# Designing a minibinder for a DOG1 domain-containing protein

The target is a DOG1 domain-containing protein: MVPVYPLLSSNKKKKHSRSRNQDPQRFHPFCRCPNHQLICINHRVSVLSALFPFKKTSRRFKSYHRDWLESLRNRLLPRLCRSISAPTASLDDLSAHVSALLGHFQTYYAALDRAAASPDQVPLLLDPPWRGPLERSFLFLGDLHPYLFTNLLRSLLDGDGSNDEYELGCNLDFNKDGQFVEKQWQTAMAWRNSSESLRPRIEEIERGLRLMLPALLGRMRAAQMRFVGHLAAGWPEDCGDEAAAAVIGEAAAEEMEELGRVLRDVNRLRHSTISEIVGATTVYEAALFLQALGKFVIGLASLD

The starting minibinder: MEIKFDPNSPNYKKDAKKEIDRLLDFFERHPDEDSEEFDPYGLSPYTLPYFIVYVFKFIFQLLKKL

Folding the sequences together gives this model.
């Protein structure tokens, strides 16, 4: 049985690490120690630059992510929501809004893929400092767990779960007139007719996830074992700091390359799962799914 | 997971070696901990994602000292 991704419950409080407190501003071109400023800069830049060049790139992706969320919150999602509920909206209009929102997620995962190609960005992508600490407690390998997508679709298909207010796309409380009542009827009919053919497709998608996610986690574990093993074998007990830094740098370069490949593969899996869901559903069903996903993403980002 | 390494200790390299050896021993003793049998979906706070962050924090503090 595919586990249900934990729904956002208000009041989740996780106090794990201070990884967010690894402020990229701490890697300044000048050493904070007055006596070693220039010497430390030259030495540390040559060894550390591949690992922790945090300052500029971290700010750039933080700004991108903020702008991406702003577009979702203030333009793309509201347009989709209006198209779902408007009695005068055409199927062509709905299809265009579905395509635009799906494309918005494609652009996001493409940006993550480009960032993962820089080994120095891999630690930030795994534990993103641009997200709040509560939001980060719900992430899997730096972003949404792929099972969230199928769980959201199952929640919409099951309709009557616990009458959850969390099921944002199937909320029927915004009835304004008789034209809205007809739209509610169309929504109910769409889900009723599709459940028999859609559930096998969901199971097929989830079966793929059950094969791929453990394999990806196994690759990450193997990479971590190789990294730590490299350090253990090469750690100089009586050598100067320069030799220790060289050992770390060599091990880290290999580690970041493999973790970057795994991150790219997980993000490809996230995007392909969303695309398969949209492809397995009608335009109206895809609109409801993307509405729920968009609302979940915005809600998660608002926890902090 | 709390980092048990003091980068300001005069023996920090020796302490770092102990921590490196402890991490290697952990990986060797628990090869299946992130497997489908234990946590197939990686949702536990004690899974590999948290451990990766811990290892990077340890290395980052060590590099700051160096």
């Amino acid at each position: 049985m595919v586990p249900v991704y934990p729904l956002l419950s208000s009041n989740k409080k996780k106090k794990h690490s201070r990884s967010r407190n690894q402020d990229p501003q701490r890697f300044h071109p000048f050493c904070r120690c007055p006596n070693h400023q220039l010497i430390c800069i030259n030495h540390r830049v040559s060894v550390l630059s591949a690992l922790f060049p945090f300052k500029k790139t971290s700010r750039r992706f933080k700004s991108y992510h903020r702008d991406w969320l702003e577009s979702l919150r203030n333009r793309l999602l509201p347009r989709l929501c209006r198209s779902i509920s408007a009695p005068t909206a055409s199927l062509d209009d709905l299809s265009a809004h579905v395509s635009a929102l799906l494309g918005h997620f494609q652009t996001y995962y493409a940006a993550l893929d480009r960032a993962a190609a820089s080994p120095d960005q891999v630690p930030l992508l795994l534990d993103p400092p641009w997200r709040g600490p509560l939001e980060r407690s719900f992430l899997f390998l730096g972003d949404l767990h792929p099972y969230l997508f199928t769980n959201l679709l199952r929640s919409l298909l099951d309709g009557d779960g616990s009458n959850d207010e969390y099921e944002l796309g199937c909320n029927l409380d915004f009835n304004k007139d008789g034209q809205f009542v007809e739209k509610q009827w169309q929504t109910a009919m769409a889900w009723r007719n599709s459940s028999e053919s859609l559930r096998p497709r969901i199971e097929e998608i989830e079966r793929g996830l059950r094969l791929m996610l453990p394999a990806l986690l196994g690759r990450m574990r193997a990479a971590q074992m190789r990294f730590v093993g490299h350090l253990a074998a090469g750690w100089p007990e009586d050598c100067g700091d320069e030799a220790a830094a060289a050992v770390i740098g060599e091990a880290a370069a290999e580690e970041m390359e493999e973790l970057g490949r795994v991150l790219r593969d997980v993000n490809r899996l996230r995007h392909s799962t969303i695309s398969e869901i949209v492809g397995a559903t009608t335009v109206y069903e895809a609109a409801l799914f993307l509405q729920a996903l968009g609302k979940f993403v915005i809600g998660l980002a608002s926890l902090d | 997971m709390e980092i048990k390494f003091d980068p300001n200790s005069p023996n920090y390299k020796k302490d770092a070696k102990k921590e490196i050896d402890r991490l290697l021993d952990f990986f060797e003793r628990h090869p299946d901990e992130d497997s489908e049998e234990f946590d197939p979906y990686g949702l536990s706070p004690y899974t590999l994602p948290y451990f990766i962050v811990y290892v990077f924090k340890f290395i980052f503090q060590l590099l700051k000292k160096l």

Every structure and outcome here is a computed view of the interface, not a laboratory measurement.

## The binder's helices

Problem: What does p.Ile20Trp/p.Lys57Tyr, with a mutation in each helix, do to the starting binder?

Solution: It is computed to be unfavorable, so the starting design remains the parent, on which mutants are built. Neither design is placed reliably on the target, so contacts cannot say why.

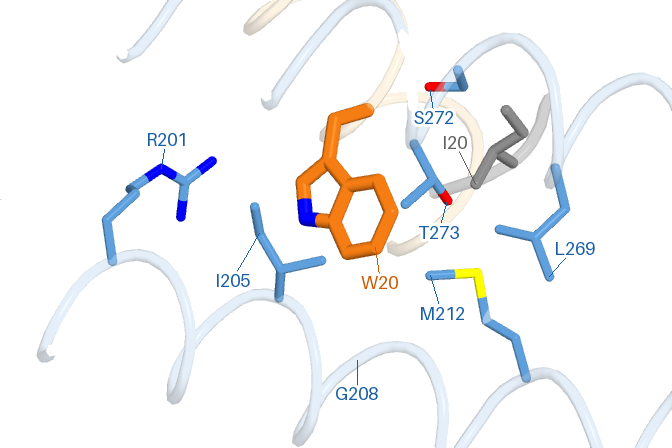
p.Ile20Trp near target Ile205, Met212 and Leu269, with the parent overlaid on the mutant's pose (old side chain gray, new orange, target blue). Here and below, any dashes link polar atoms that lie close in one sampled model; a bond that most other predictions lack is treated as absent in the text.

Problem: How does p.Lys13Met/p.Leu48Ile, in helices 1 and 2 respectively, compare?

Solution: Predicted affinity is about level, and the parent stays. Binder Met13 lies against target Trp235, Pro236 and Ala244 and makes a backbone hydrogen bond to Trp235, while binder Ile48 grazes target Leu126. These contacts bring no clear advantage.

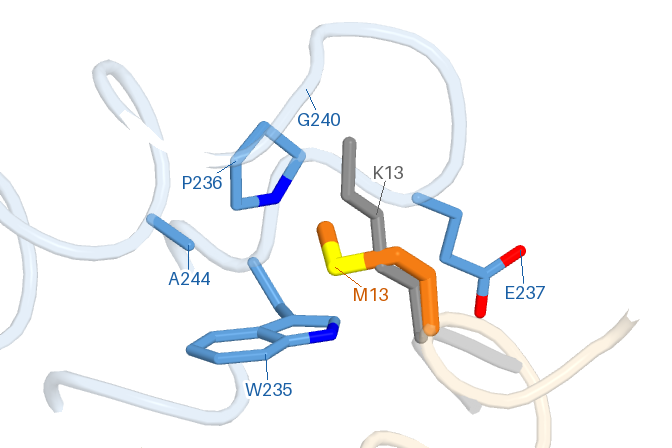
p.Lys13Met beside target Trp235, Pro236 and Ala244, with the parent overlaid on the mutant's pose.

Problem: What if both mutations fall in helix 2, as in p.Leu48Tyr/p.Leu62Ile?

Solution: The result is computed to be roughly neutral, and neither mutation is kept. The binder's placement remains uncertain.

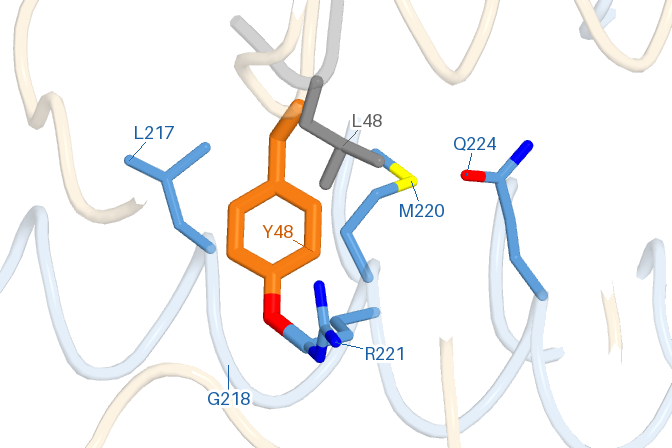
p.Leu48Tyr near target Met220, Arg221 and Gln224.

Problem: p.Ala16Ile/p.Leu66Gln enlarges a helix 1 side chain and makes the C-terminal one polar. What follows?

Solution: Predicted affinity falls, and the pair is dropped. There is no dependable structure to explain the decline.

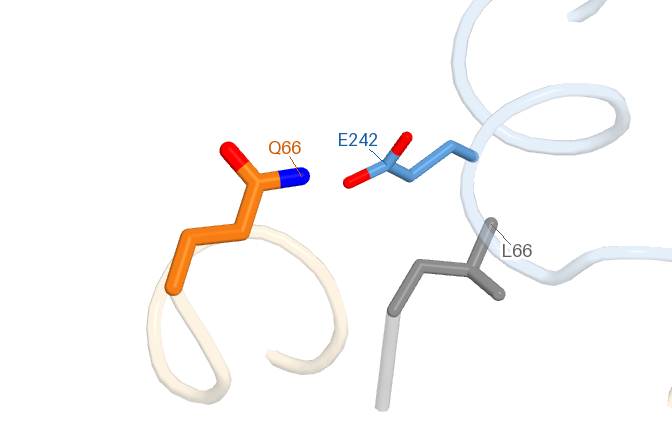
p.Leu66Gln near target Glu242, with the parent overlaid on the mutant's pose.

Problem: p.Ile20Phe/p.Tyr50Gln adds a ring to helix 1 and removes one from helix 2. How does it fare?

Solution: The modelled interface improves, and this mutant becomes the parent. The binder now has a defined position, with its Phe20 against target Leu231, Ala232 and Trp235 and its Gln50 brushing target Asp127. A phenyl ring plausibly suits that nonpolar patch, although the mutant carrying the larger Trp20 never settled there. Either mutation could be responsible.

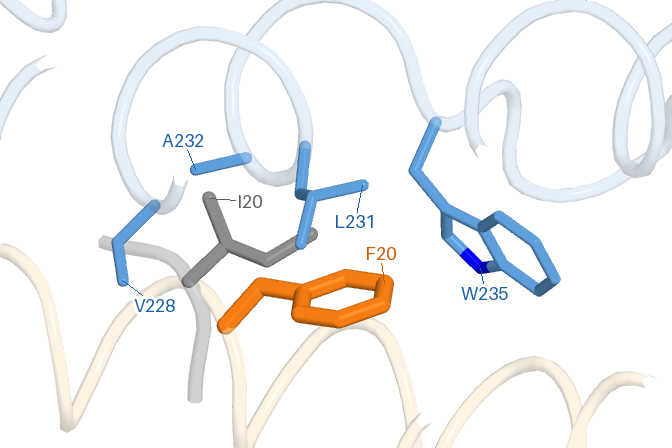
p.Ile20Phe among target Val228, Leu231, Ala232 and Trp235.

## Along the helices and their ends

Problem: What comes of p.Tyr12Phe/p.Lys65Leu, which removes a hydroxyl from helix 1 and a charge from helix 2?

Solution: Predicted affinity falls sharply, and the parent stands. The mutant loses its defined placement, although binder Tyr12 only skims target Asp241 and binder Lys65 has no lasting target partner. Such sparse contacts do not explain the loss.

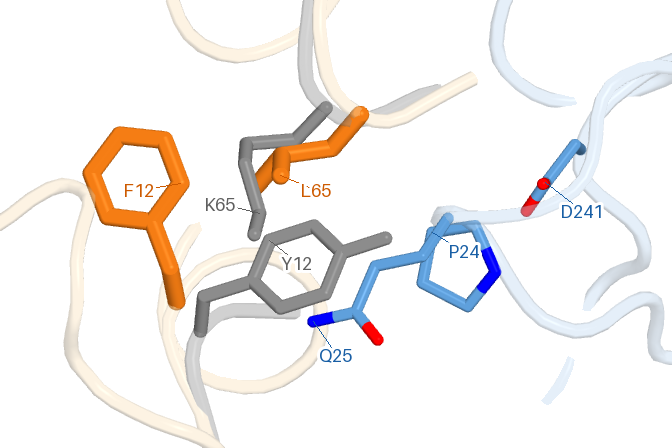
p.Tyr12Phe/p.Lys65Leu overlaid on the parent's pose, with target Pro24, Gln25 and Asp241.

Problem: p.Leu24Phe/p.Ile52Met exchanges one hydrophobic residue for another in each helix. Does it matter?

Solution: The modelled interface deteriorates greatly, and the mutant is discarded. In the parent, Leu24 rests on target Gly229, and Ile52 nestles among target Leu126, Met220, Gln224 and Leu259. The mutant has no reliable position, perhaps because a bulky ring or an unbranched chain fits these sites poorly.

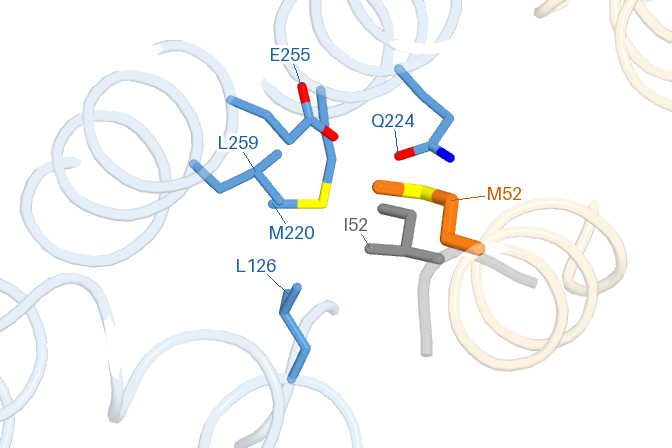
p.Ile52Met overlaid on the parent's pose, among target Leu126, Met220, Gln224 and Leu259.

Problem: In helix 1, p.Tyr12Lys/p.Glu28Phe adds a positive charge and removes a negative one. What is the effect?

Solution: It is computed to be strongly unfavorable and is not kept. The parent's light contacts, Tyr12 with target Asp241 and Glu28 with target Leu7 and Met225, give way to an uncertain placement. Both mutants lacking Tyr12 fare badly, suggesting that it matters, but neither isolates it.

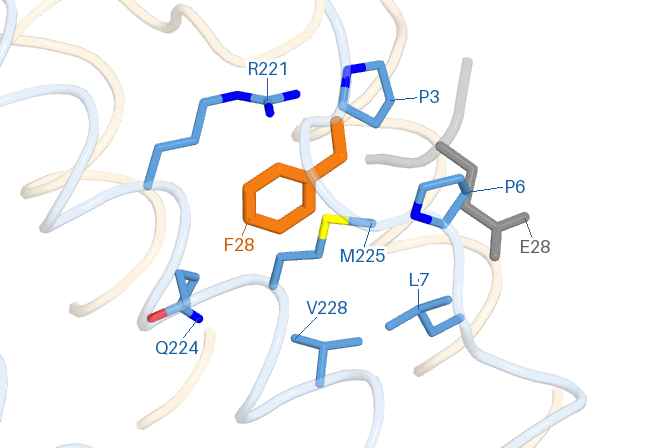
p.Glu28Phe overlaid on the parent's pose, near target Leu7, Arg221 and Met225.

Problem: What does p.Phe27Leu, late in helix 1, do on its own?

Solution: Predicted affinity rises, and Leu27 is carried forward. Binder Phe27 lies against target Arg221, Gln224 and Met225; leucine keeps the latter two and trades Arg221 for Val228. The binder shifts, and its Leu23 loosens from target Val228. The smaller side chain probably lets the helix seat more comfortably.

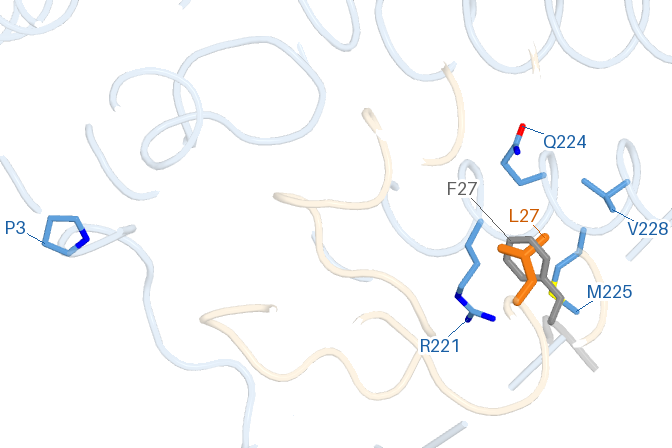
p.Phe27Leu beside target Arg221, Gln224, Met225 and Val228.

## The connecting loop and helix 2

Problem: How does the binder respond to p.Tyr41Gln/p.Ile52Glu, in the loop and helix 2?

Solution: Predicted affinity falls steeply, so the parent is retained. The mutant cannot be placed with confidence. Binder Tyr41 only grazes target Arg221, whereas binder Ile52 occupies a largely hydrophobic pocket. Burying a carboxylate there is the likelier cause, though the mutations are not separated.

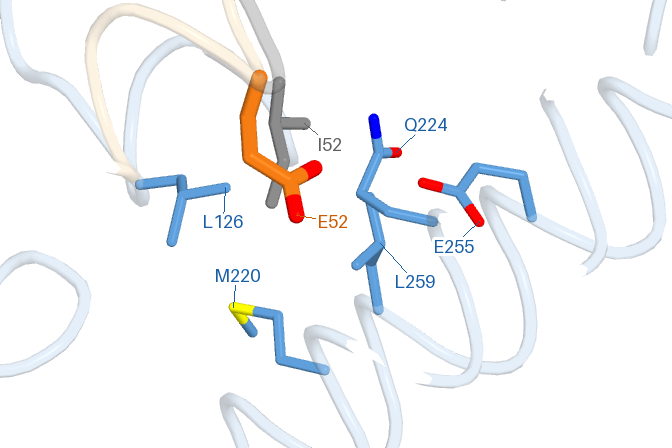
p.Ile52Glu overlaid on the parent's pose, among target Leu126, Met220, Glu255 and Leu259.

Problem: p.Asp39Glu/p.Phe60Arg lengthens a loop acid and swaps a helix 2 ring for a charge. What happens?

Solution: The pair is computed to be favorable and joins the parent. Binder residue 39 has no stable target contact in either form. Binder Phe60 touches target Leu51 and Phe52; arginine keeps only Phe52, which binder Leu63 now also reaches. Arginine may suit a partly exposed site, its stem packing while its tip stays solvated.

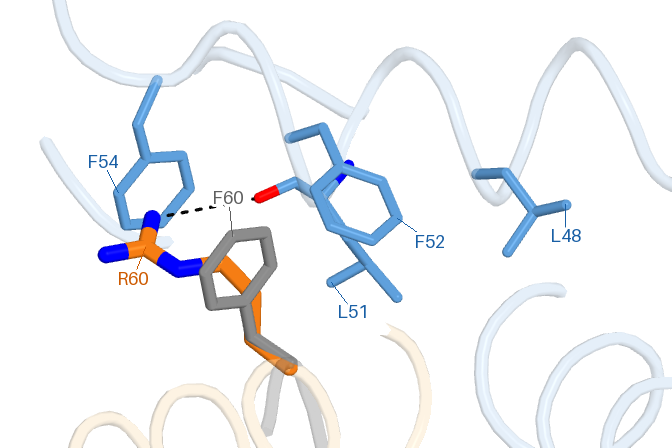
p.Phe60Arg near target Leu48, Leu51, Phe52 and Phe54.

Problem: What results when p.His30Ala/p.Ile59Val trims side chains in the loop and helix 2?

Solution: The modelled interface improves, and both mutations are kept. Binder His30 has no consistent partner, but Ala30 hydrogen-bonds through its backbone to target Arg221. Binder Val59 retains target Ile248 and gives up Leu51. Elsewhere, binder Glu28, Leu43 and Leu62 lose contacts with target Met225, Arg221 and Ile248, respectively. The new bond may help, but the contacts alone do not explain the gain.

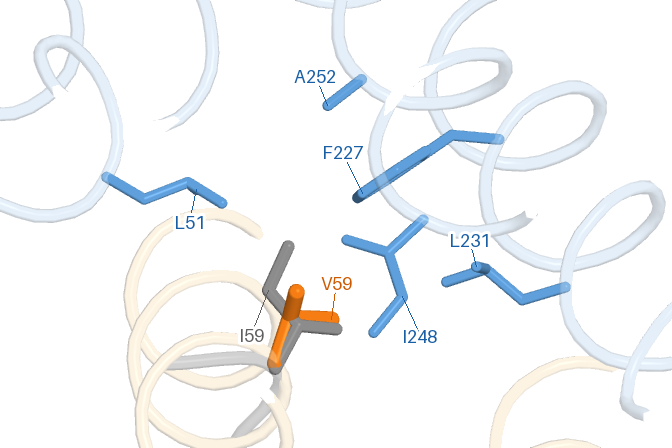
p.Ile59Val among target Leu51, Phe227 and Ile248.

Problem: p.Ser44Asp/p.Tyr54Lys puts an acid in the loop and a base in helix 2. Where does that lead?

Solution: Predicted affinity rises, giving a new parent. Where binder Ser44 merely brushes target Leu217, Asp44 forms a salt bridge with target Arg136. Binder Val53 gains target Leu126, while binder Val55 and Leu63 part from target Val228 and Leu48, respectively. Binder residue 54 has no steady target partner before or after, so the charge pair is the likelier, though unproven, explanation.

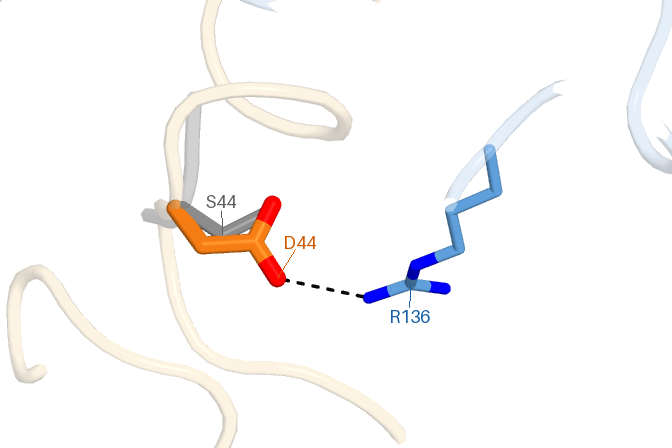
p.Ser44Asp beside target Arg136.

Problem: What does extra hydrophobic bulk in helix 2, from p.Leu48Phe/p.Val55Ile, bring?

Solution: The modelled interface deteriorates markedly, and the parent stays. Binder Phe48 meets target Met220 and Arg221 as leucine does, binder Ile55 adds target Val228 to Phe227, and binder Leu63 regains target Leu48. However, the binder loop loses Asp44's salt bridge and Tyr46's packing with target Arg136, plus Pro45's backbone hydrogen bond to target Leu141. The added bulk may pry the loop away.

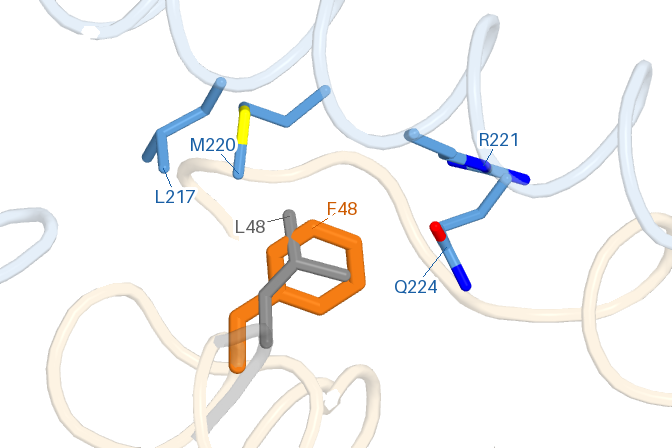
p.Leu48Phe near target Leu217, Met220, Arg221 and Gln224.

## Around the binder's C-terminus

Problem: p.Leu23Ser/p.Leu66Phe places a small polar residue in helix 1 and a ring at the terminus. How does it compare?

Solution: It is computed to be highly unfavorable and is set aside. The parent's Leu23 skims target Val228, and its Leu66 rests on target Asp241, Ala244 and Ala245; the mutant has no dependable placement. Serine may weaken the helix, or phenylalanine may crowd the terminal site.

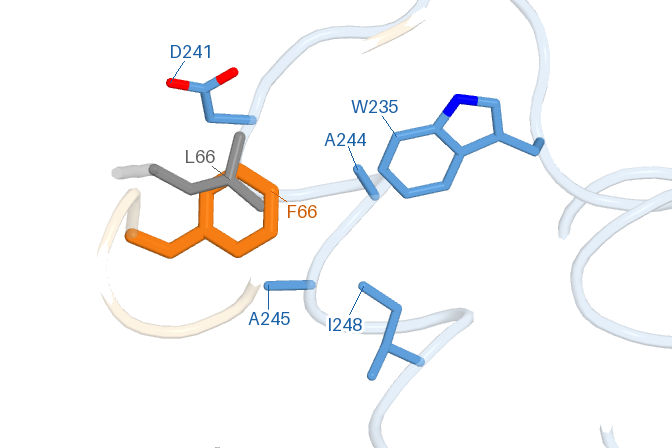
p.Leu66Phe overlaid on the parent's pose, near target Asp241, Ala244 and Ala245.

Problem: p.Arg60Lys exchanges one basic residue for another in helix 2. What changes?

Solution: Predicted affinity holds about steady, and arginine stays. In this parent, Arg60 touches target Leu51 and Phe52 and hydrogen-bonds to the Leu51 backbone. Lysine keeps only Phe52, suggesting that the Leu51 interactions add little here.

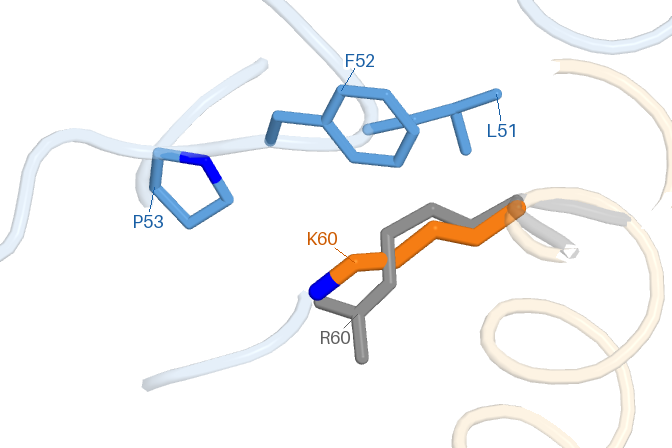
p.Arg60Lys beside target Leu51, Phe52 and Pro53.

## The whole interface

The best design carries p.Ile20Phe/p.Phe27Leu/p.His30Ala/p.Asp39Glu/p.Ser44Asp/p.Tyr50Gln/p.Tyr54Lys/p.Ile59Val/p.Phe60Arg. Its interface is modelled with confidence and is computed to be far more favorable than the starting one.

Its sequence: MEIKFDPNSPNYKKDAKKEFDRLLDFLERAPDEDSEEFEPYGLDPYTLPQFIVKVFKFVRQLLKKL

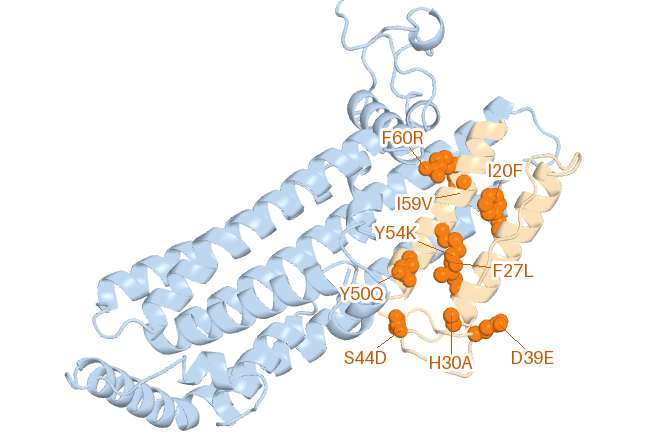
The final complex, with the target pale blue, the binder pale orange and side chains that differ from the start as orange spheres.

The predictions favor a hydrophobic binder face along the target helix that runs through Met220 and Ala232. From helix 1, they favor aromatic Phe20 against target Leu231, Ala232 and Trp235, and leucine over phenylalanine at position 27. From helix 2, aliphatic Leu48, Ile52, Val55 and Val59 join aromatic Phe56 to cover target Leu126, Met220, Phe227, Ile248 and Leu259.

Around this core, the predictions favor polar anchors: an acid at binder position 44 for target Arg136, and binder backbone at positions 30 and 45 within reach of target Arg221 and Leu141, respectively. Binder position 60 accepts either arginine or lysine beside target Phe52.

They disfavor a charge or methionine at binder position 52, extra bulk at 24, 66 or jointly at 48 and 55, serine at 23, and replacing Tyr12. Each of these cautions comes from paired mutations, so the blame on any single residue remains an inference.